A binder for this site on glutamine-hydrolyzing GMP synthase has to cover exposed aromatic side chains while accommodating the charged and polar groups among them. Burying the rings is generally favorable, but burying a polar group without a partner carries a cost.

Target sequence: MTVIIIDNGSQYTHLIKRNCRDLDFYAEVLNNKTATLADIENVRKKDNTKGIESVILSGGPSSVYSGNNGIAEELTHAVFDGKLDIPLLGICFGHQLIAHALGGKVEKGKSAEYGIAKIAIDEPDVLFKGVPHEINAWVSHFDEVKKMPDGFVSLAHSATCAHEAMQHKTKKIFGVQFHPEVWHTENGERILENFLRV

Starting design, an 85-residue minibinder: NRYDRLSPEEKEEEDMIMIQVMSEDLKEFIERVKEEGEVSPEDRKFLEKMVKAVERLQRQAVPGSLPKVEKLAEELRSLLRRLGQ

Predicted complex (target, then binder):
Amino acid sequence: MTVIIIDNGSQYTHLIKRNCRDLDFYAEVLNNKTATLADIENVRKKDNTKGIESVILSGGPSSVYSGNNGIAEELTHAVFDGKLDIPLLGICFGHQLIAHALGGKVEKGKSAEYGIAKIAIDEPDVLFKGVPHEINAWVSHFDEVKKMPDGFVSLAHSATCAHEAMQHKTKKIFGVQFHPEVWHTENGERILENFLRV
Amino acid sequence: NRYDRLSPEEKEEEDMIMIQVMSEDLKEFIERVKEEGEVSPEDRKFLEKMVKAVERLQRQAVPGSLPKVEKLAEELRSLLRRLGQ
């Protein structure tokens, strides 16, 4: 089973890849600014298995309003419109990009989150299956999703961030504001496993 | 947890990634404060959160990482002392 990781400039991208490998998923990393939809199709064609492919959008230092969100935004639309029938997860910047691309609002939060934040799980299924209702997670962001796109539900919150996680009600599209790939996040590997096995 | 299962070399790699991320965050913070010309209450709270995060890394990091963690911690403490004046 192959996972495509879109690298938005995160220093954590290799941790995403390592987590996938530890779960017996092969991960191909593509650069957000240089990759194309054709590159994604070529990765799918190389995988001769009948396994389910998925996409993870990494974090990164950019704003969703920078004017060029690269292949990550194009891919989000392709998955949402049904042109690509594959699960999608956005982490940090990727979470914000999914919300922005699909009609939500991303804004500077009331208070930036940095270090460890307590995350309350409001909806445990699917992403948080088998995860305690409260976890400590690594967070590093100034912007947050203020308004989710239509058709999404909020899965988790912190004291200062209302949408620490979201999913589409019917499509396999998920986002998390915190970093499940970083070892400081309690149950981060379980959260990633839950996504990879949707 | 997952970190505890890593080899010593893998632990040092993880520590270095966190040091680098926090160092870049500090550089961005300093640049923003210089452009704004003042430190808001929100900026001070953010810096205090950074100090706590670095202190946590100090307690967990392997010996090979500690010199760089200590350097980052001193940069943060020095900045806090200047802002407290």

All structures and outcomes reported here are computational predictions of the interface, not measurements. In the starting model, binder helix 1 runs past target Q11, Y12, H14 and R18. Helices 1 and 2 both touch target Y114 and W138, while helix 2 and the N-terminal loop reach target W183. Each mutant is built on and compared with the current lead, initially the starting design.

## Mutant 1

I19R/K45E/Q60E ranks far lower than the starting design. Binder Q60, in helix 2, originally rests against target W183, whereas I19 and K45 have no persistent target contacts. The mutant cannot be placed reliably, so contacts do not reveal which change in charge matters.

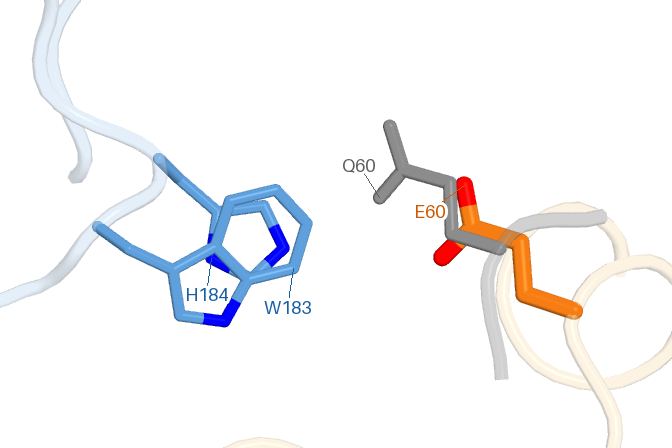
Q60E near target W183 and H184, with the mutant overlaid on the earlier pose, the old side chain gray, the new one orange and target residues blue. Each close-up shows one of several predicted models, with close polar atoms joined by dashes; the text counts only contacts that most of the models share.

## Mutant 2

Q60E alone is strongly favored by the calculation and becomes the current lead. The glutamate keeps the contact with target W183 and adds a hydrogen bond to target H184, plausibly because a carboxylate is a good acceptor. Binder R2 also gains contacts with target N19 and the E181 backbone. By inference, I19R, K45E or both account for the result in mutant 1.

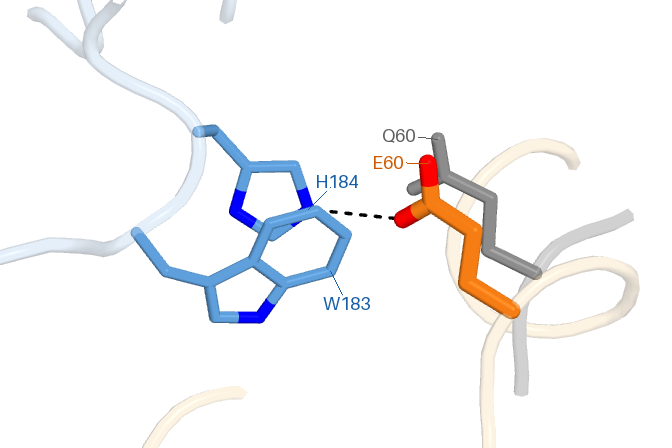
Q60E beside target W183 and H184.

## Mutant 3

Predicted affinity decreases sharply with R2H/E14Q/I17S. Binder R2, in the N-terminal loop, gives up its hydrogen bonds to target N19 and E181, and neutralizing binder E14 removes a salt bridge to target R18. Both new residues lie against target W183 instead. Serine at binder position 17 preserves little of the isoleucine's packing on target Y12, H14 and L15. Any of these losses could contribute.

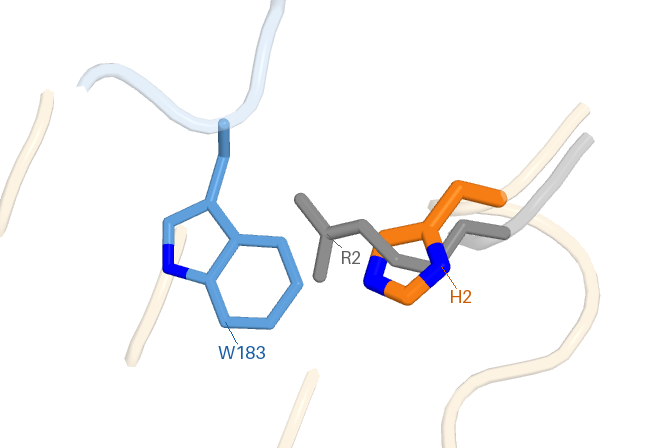
R2H near target W183, with the earlier binder overlaid on the new pose.

## Mutant 4

R2Q/K49Y/M50K ranks far below the current lead, and its binding geometry is uncertain. In the lead, binder K49 and M50 of helix 2 cover target Y114, and K49 hydrogen-bonds to the target A112 backbone. Placing a charge at the nonpolar position 50 may be costly, but this cannot be separated from the loss of R2 and K49.

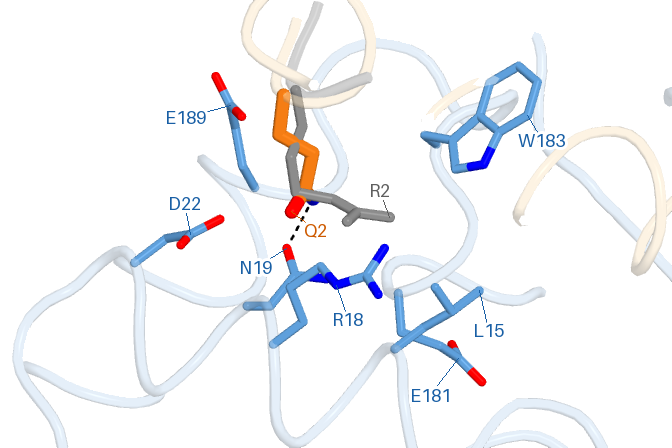
R2Q with target residues including R18, N19 and E181.

## Mutant 5

The calculation strongly disfavors R2V/I17E/A53L and finds no dependable pose. Valine lacks the hydrogen-bonding side chain of binder R2, glutamate brings charge to the patch around target Y12 and L15, and leucine adds bulk where binder A53 meets target W138. Each is a plausible liability, though none is isolated.

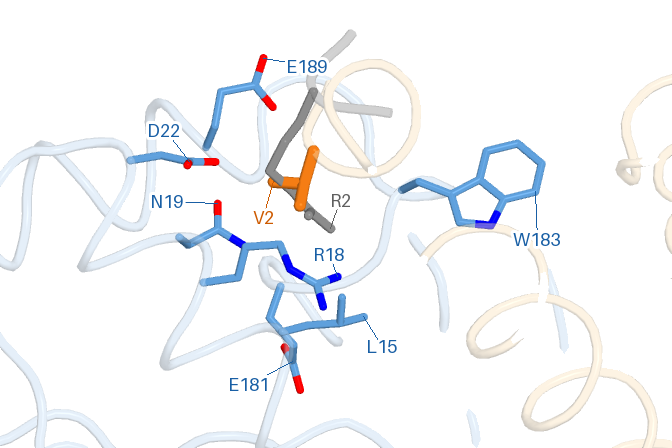
R2V with target residues including N19, E181 and W183.

## Mutant 6

L6M/F46H/A53Q also ranks far lower. Binder position 6 remains peripheral. In helix 2, H46 still touches target Y114 and adds F142, while Q53 extends from target W138 to Y114 and G115. These broader contacts may be a poor exchange because they put polar groups against aromatic faces. Binder E10 also loses its contacts with target R18.

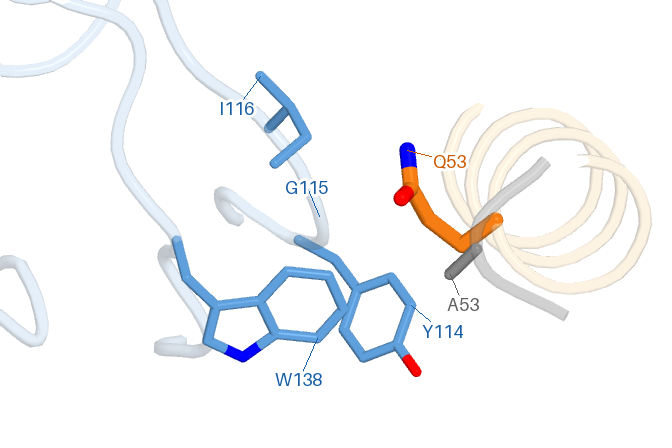
A53Q among target Y114, G115, I116 and W138.

## Mutant 7

For Y3R/E10A/E60N, predicted affinity decreases. Binder positions 3 and 60 both stay on target W183, but N60 lacks the hydrogen bond to target H184. Alanine at binder position 10 keeps the backbone hydrogen bond to target R18 while losing packing there and the salt bridge to target R21. Removing two acids and adding an arginine may suit this basic stretch poorly.

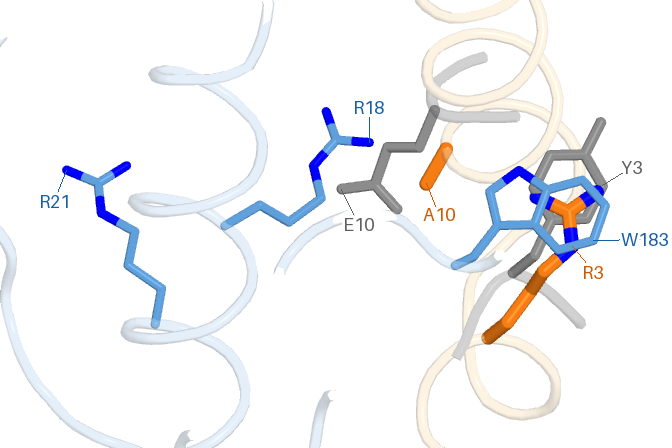
E10A and Y3R with target R18, R21 and W183.

## Mutant 8

D15Q leaves the ranking essentially unchanged and is not kept. The binder's helix 1 aspartate has no lasting contact, whereas glutamine reaches target W183. Several hydrogen bonds disappear elsewhere, including that between binder E60 and target H184. Either gains offset losses or that bond matters less than mutant 2 suggests.

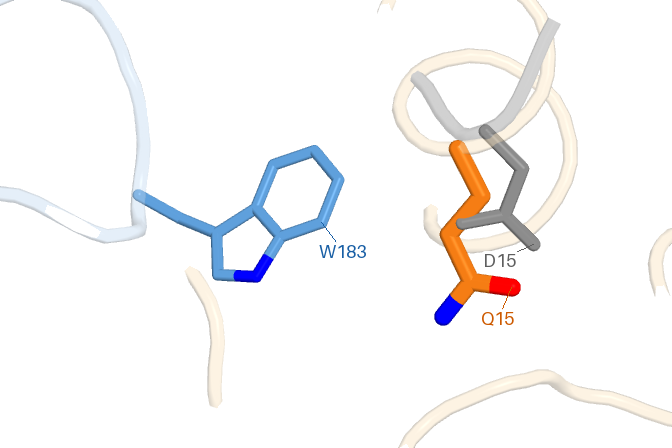
D15Q beside target W183.

## Mutant 9

D25Y is strongly disfavored by the calculation. Binder D25, in helix 1, both packs against and hydrogen-bonds to target Y114. Tyrosine retains the packing and reaches target S140, hydrogen-bonding there instead, while the bond from binder E60 to target H184 is lost. This single substitution suggests that a compact acceptor for Y114 is worth more than a large ring with an alternative partner.

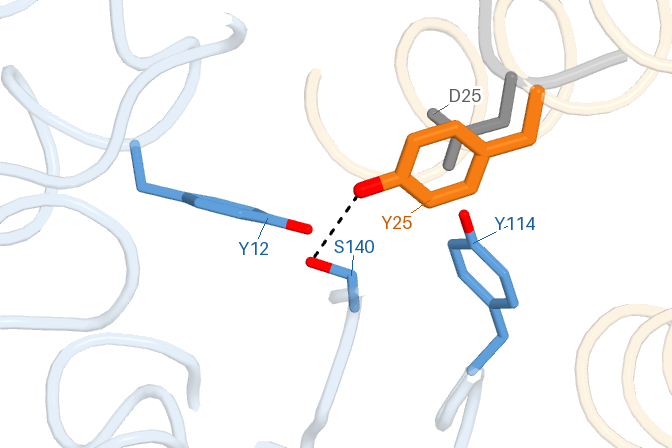
D25Y among target Y12, Y114 and S140.

## Mutant 10

Predicted affinity increases with V21A, making it the current lead. The binder alanine contacts target Q11 and Y12 just as valine does. Its smaller size may let helix 1 settle more comfortably, and alanine also has the higher helix propensity. Elsewhere, binder R32 gains contact with target F142 and binder A53 with target Y114, although some other contacts lapse.

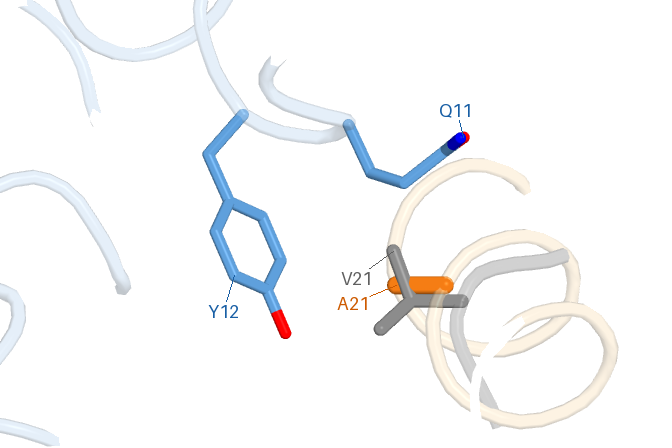
V21A against target Q11 and Y12.

## Mutant 11

I19Y/M22I/R56L ranks higher and is carried forward as the current lead. Binder position 19 stays clear of the target, and I22 takes over the methionine's contact with target W138. In helix 2, L56 touches target H184 as well as I116, a surface that may suit leucine better than a flexible, charged arginine. Binder D25 and the A21 backbone gain hydrogen bonds to target Q11. The benefit cannot be assigned to any one substitution.

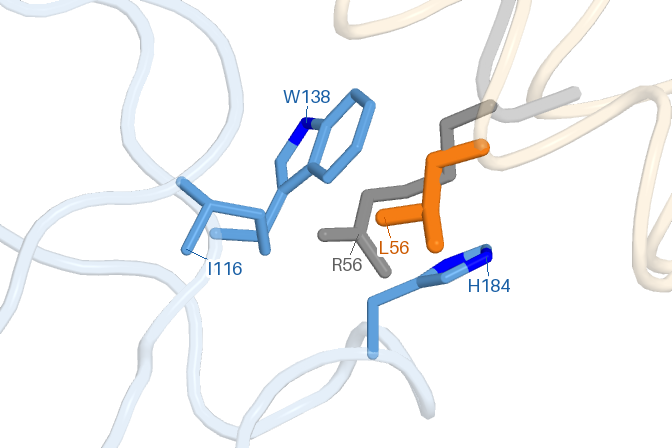
R56L near target I116, W138 and H184.

## Mutant 12

A21V/I22M/L56R, which restores three starting residues, is disfavored. Binder V21 and D25 lose the hydrogen bonds to target Q11, M22 shifts from target W138 to Y114, and R56 only grazes target I116 and H184. Since binder Y19 remains, it is evidently not enough to sustain the lead's advantage.

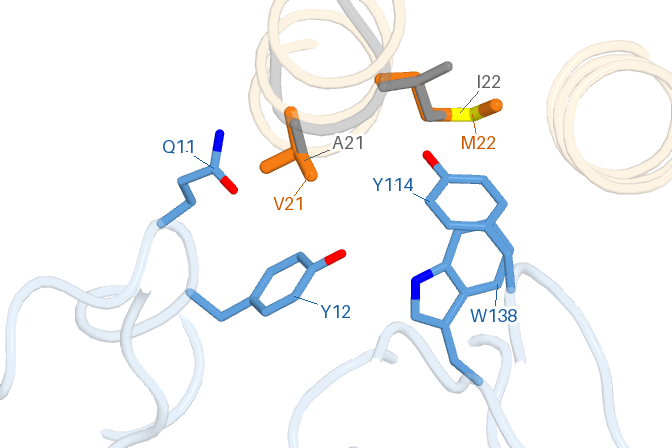
A21V and I22M with target Q11, Y12, Y114 and W138.

## Mutant 13

The calculation is indifferent to E35A, and the current lead stands. Neither side chain at this position in binder helix 1 engages the target, consistent with a residue outside the interface.

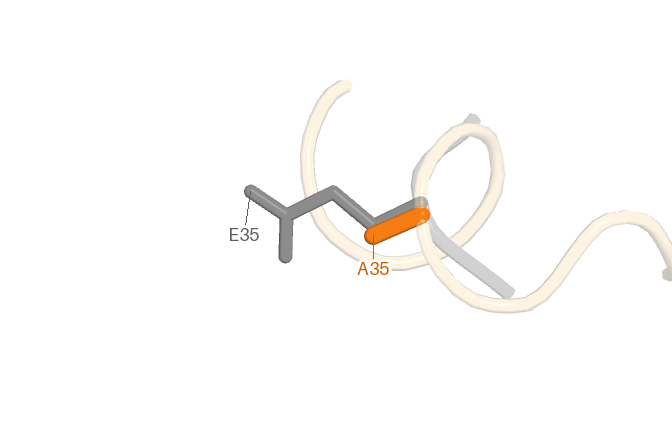
E35A, with no target residue close enough to be drawn.

## Mutant 14

E60V ranks about level with the current lead and is not adopted. In this lead, binder E60 already lacks the hydrogen bond to target H184, and valine preserves its packing on target W183. The carboxylate thus appears dispensable here, and contacts do not fully explain the large effect of Q60E earlier.

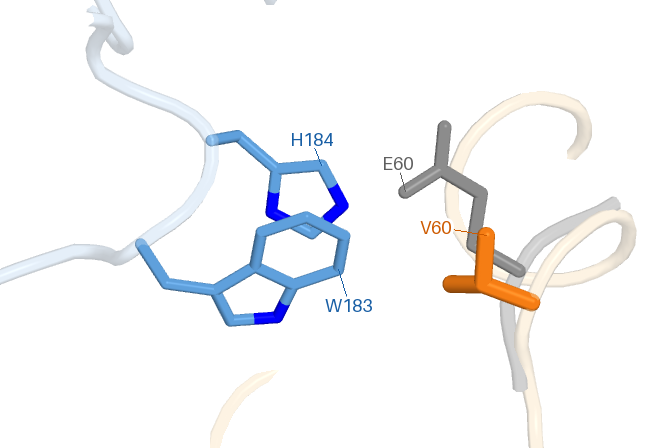
E60V beside target W183 and H184.

## Mutant 15

With K49M, predicted affinity is effectively unchanged, so lysine stays. Binder K49 hydrogen-bonds to target S111 and the A112 backbone and lies along target Y114. Methionine gives up both bonds but packs against A112 and Y114, suggesting that a long nonpolar chain can compensate.

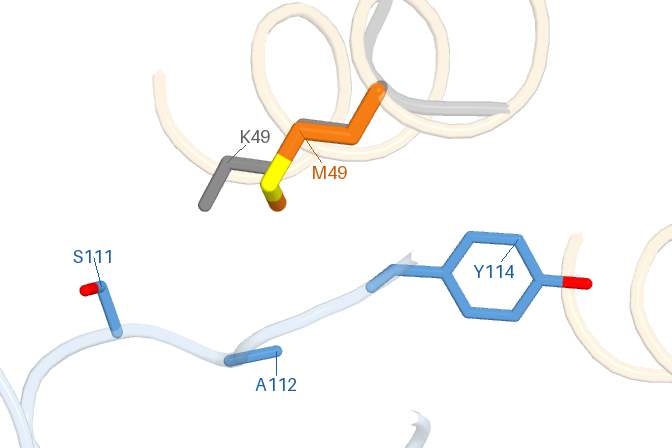
K49M alongside target S111, A112 and Y114.

## Mutant 16

R2Y/E14R/K49Q ranks lower. Tyrosine at binder position 2 loses the hydrogen bonds to target N19, E181 and E189 and makes only glancing contacts. Binder R14 replaces the salt bridge to target R18 with a likely repulsion. Binder Q49 still packs on target Y114 and bonds to its backbone, so the first two substitutions are the likelier causes.

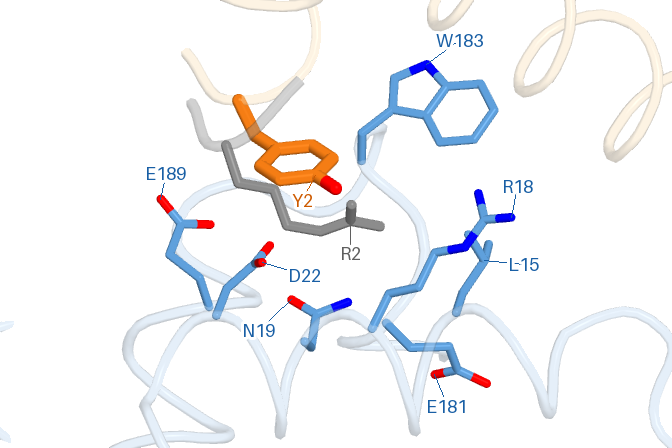
R2Y with target residues including N19, D22, E181, W183 and E189.

## Mutant 17

Predicted affinity decreases for D25P/F46A/L56F. Proline removes the hydrogen bonds from binder D25 to target Q11 and Y114 and may distort helix 1. Binder A46 keeps contact with target F142 but no longer reaches A112 or Y114. Binder F56 adds target W138 to the leucine's contacts, yet any benefit appears to be outweighed.

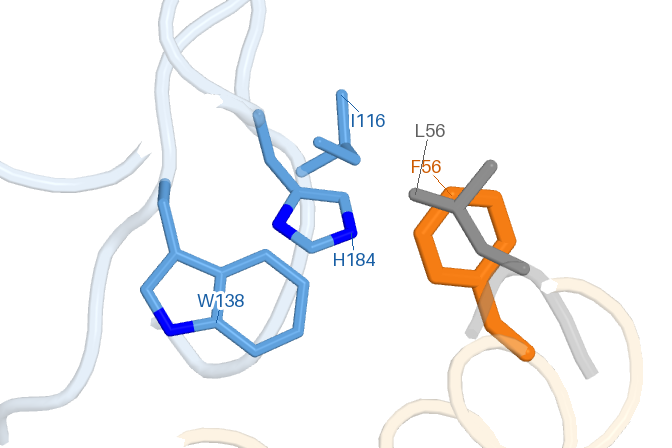
L56F among target I116, W138 and H184.

## Final design and interface requirements

The best design is mutant 11, which carries I19Y/V21A/M22I/R56L/Q60E. It ranks far higher than the starting design, and its interface is predicted with confidence.

Final sequence: NRYDRLSPEEKEEEDMIMYQAISEDLKEFIERVKEEGEVSPEDRKFLEKMVKAVELLQREAVPGSLPKVEKLAEELRSLLRRLGQ

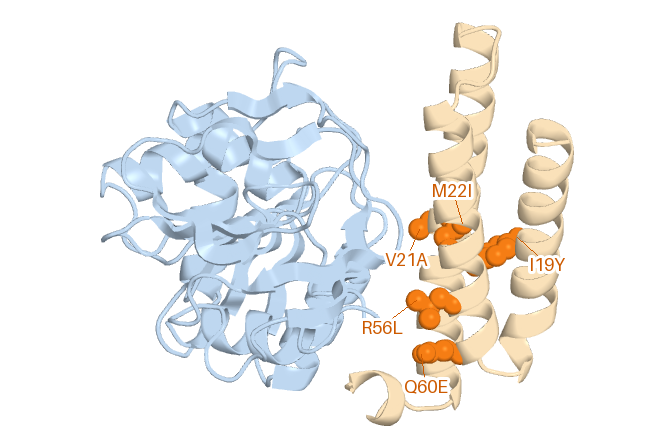
The final complex, with the target pale blue, the binder pale orange and side chains that differ from the start as orange spheres.

The predictions favor a largely nonpolar center. Binder I17 and M18 cover target Y12, binder F46 and M50 cover target Y114, and binder I22, A53 and L56 line target W138 and I116. Small residues appear to suit binder positions 21 and 53. Within this surface, binder D25 supplies a compact acceptor for target Q11 and Y114.

At the edge, the predictions favor acidic binder residues at 10, 13 and 14 facing target R18 and R21, with binder R2 bonding to target N19, E181 and E189. Binder position 60, against target W183, fares better with glutamate than glutamine and accepts valine in the final background. Binder position 49 accommodates lysine or methionine, and positions 15 and 35 tolerate the substitutions tried.

The clearest features to avoid in the binder are tyrosine at 25 and valine in place of A21, since single substitutions isolate both. Combined substitutions argue more tentatively against replacing R2, removing or reversing the acidic edge, enlarging A53, shrinking F46, or putting polar side chains at 17, 46 and 50.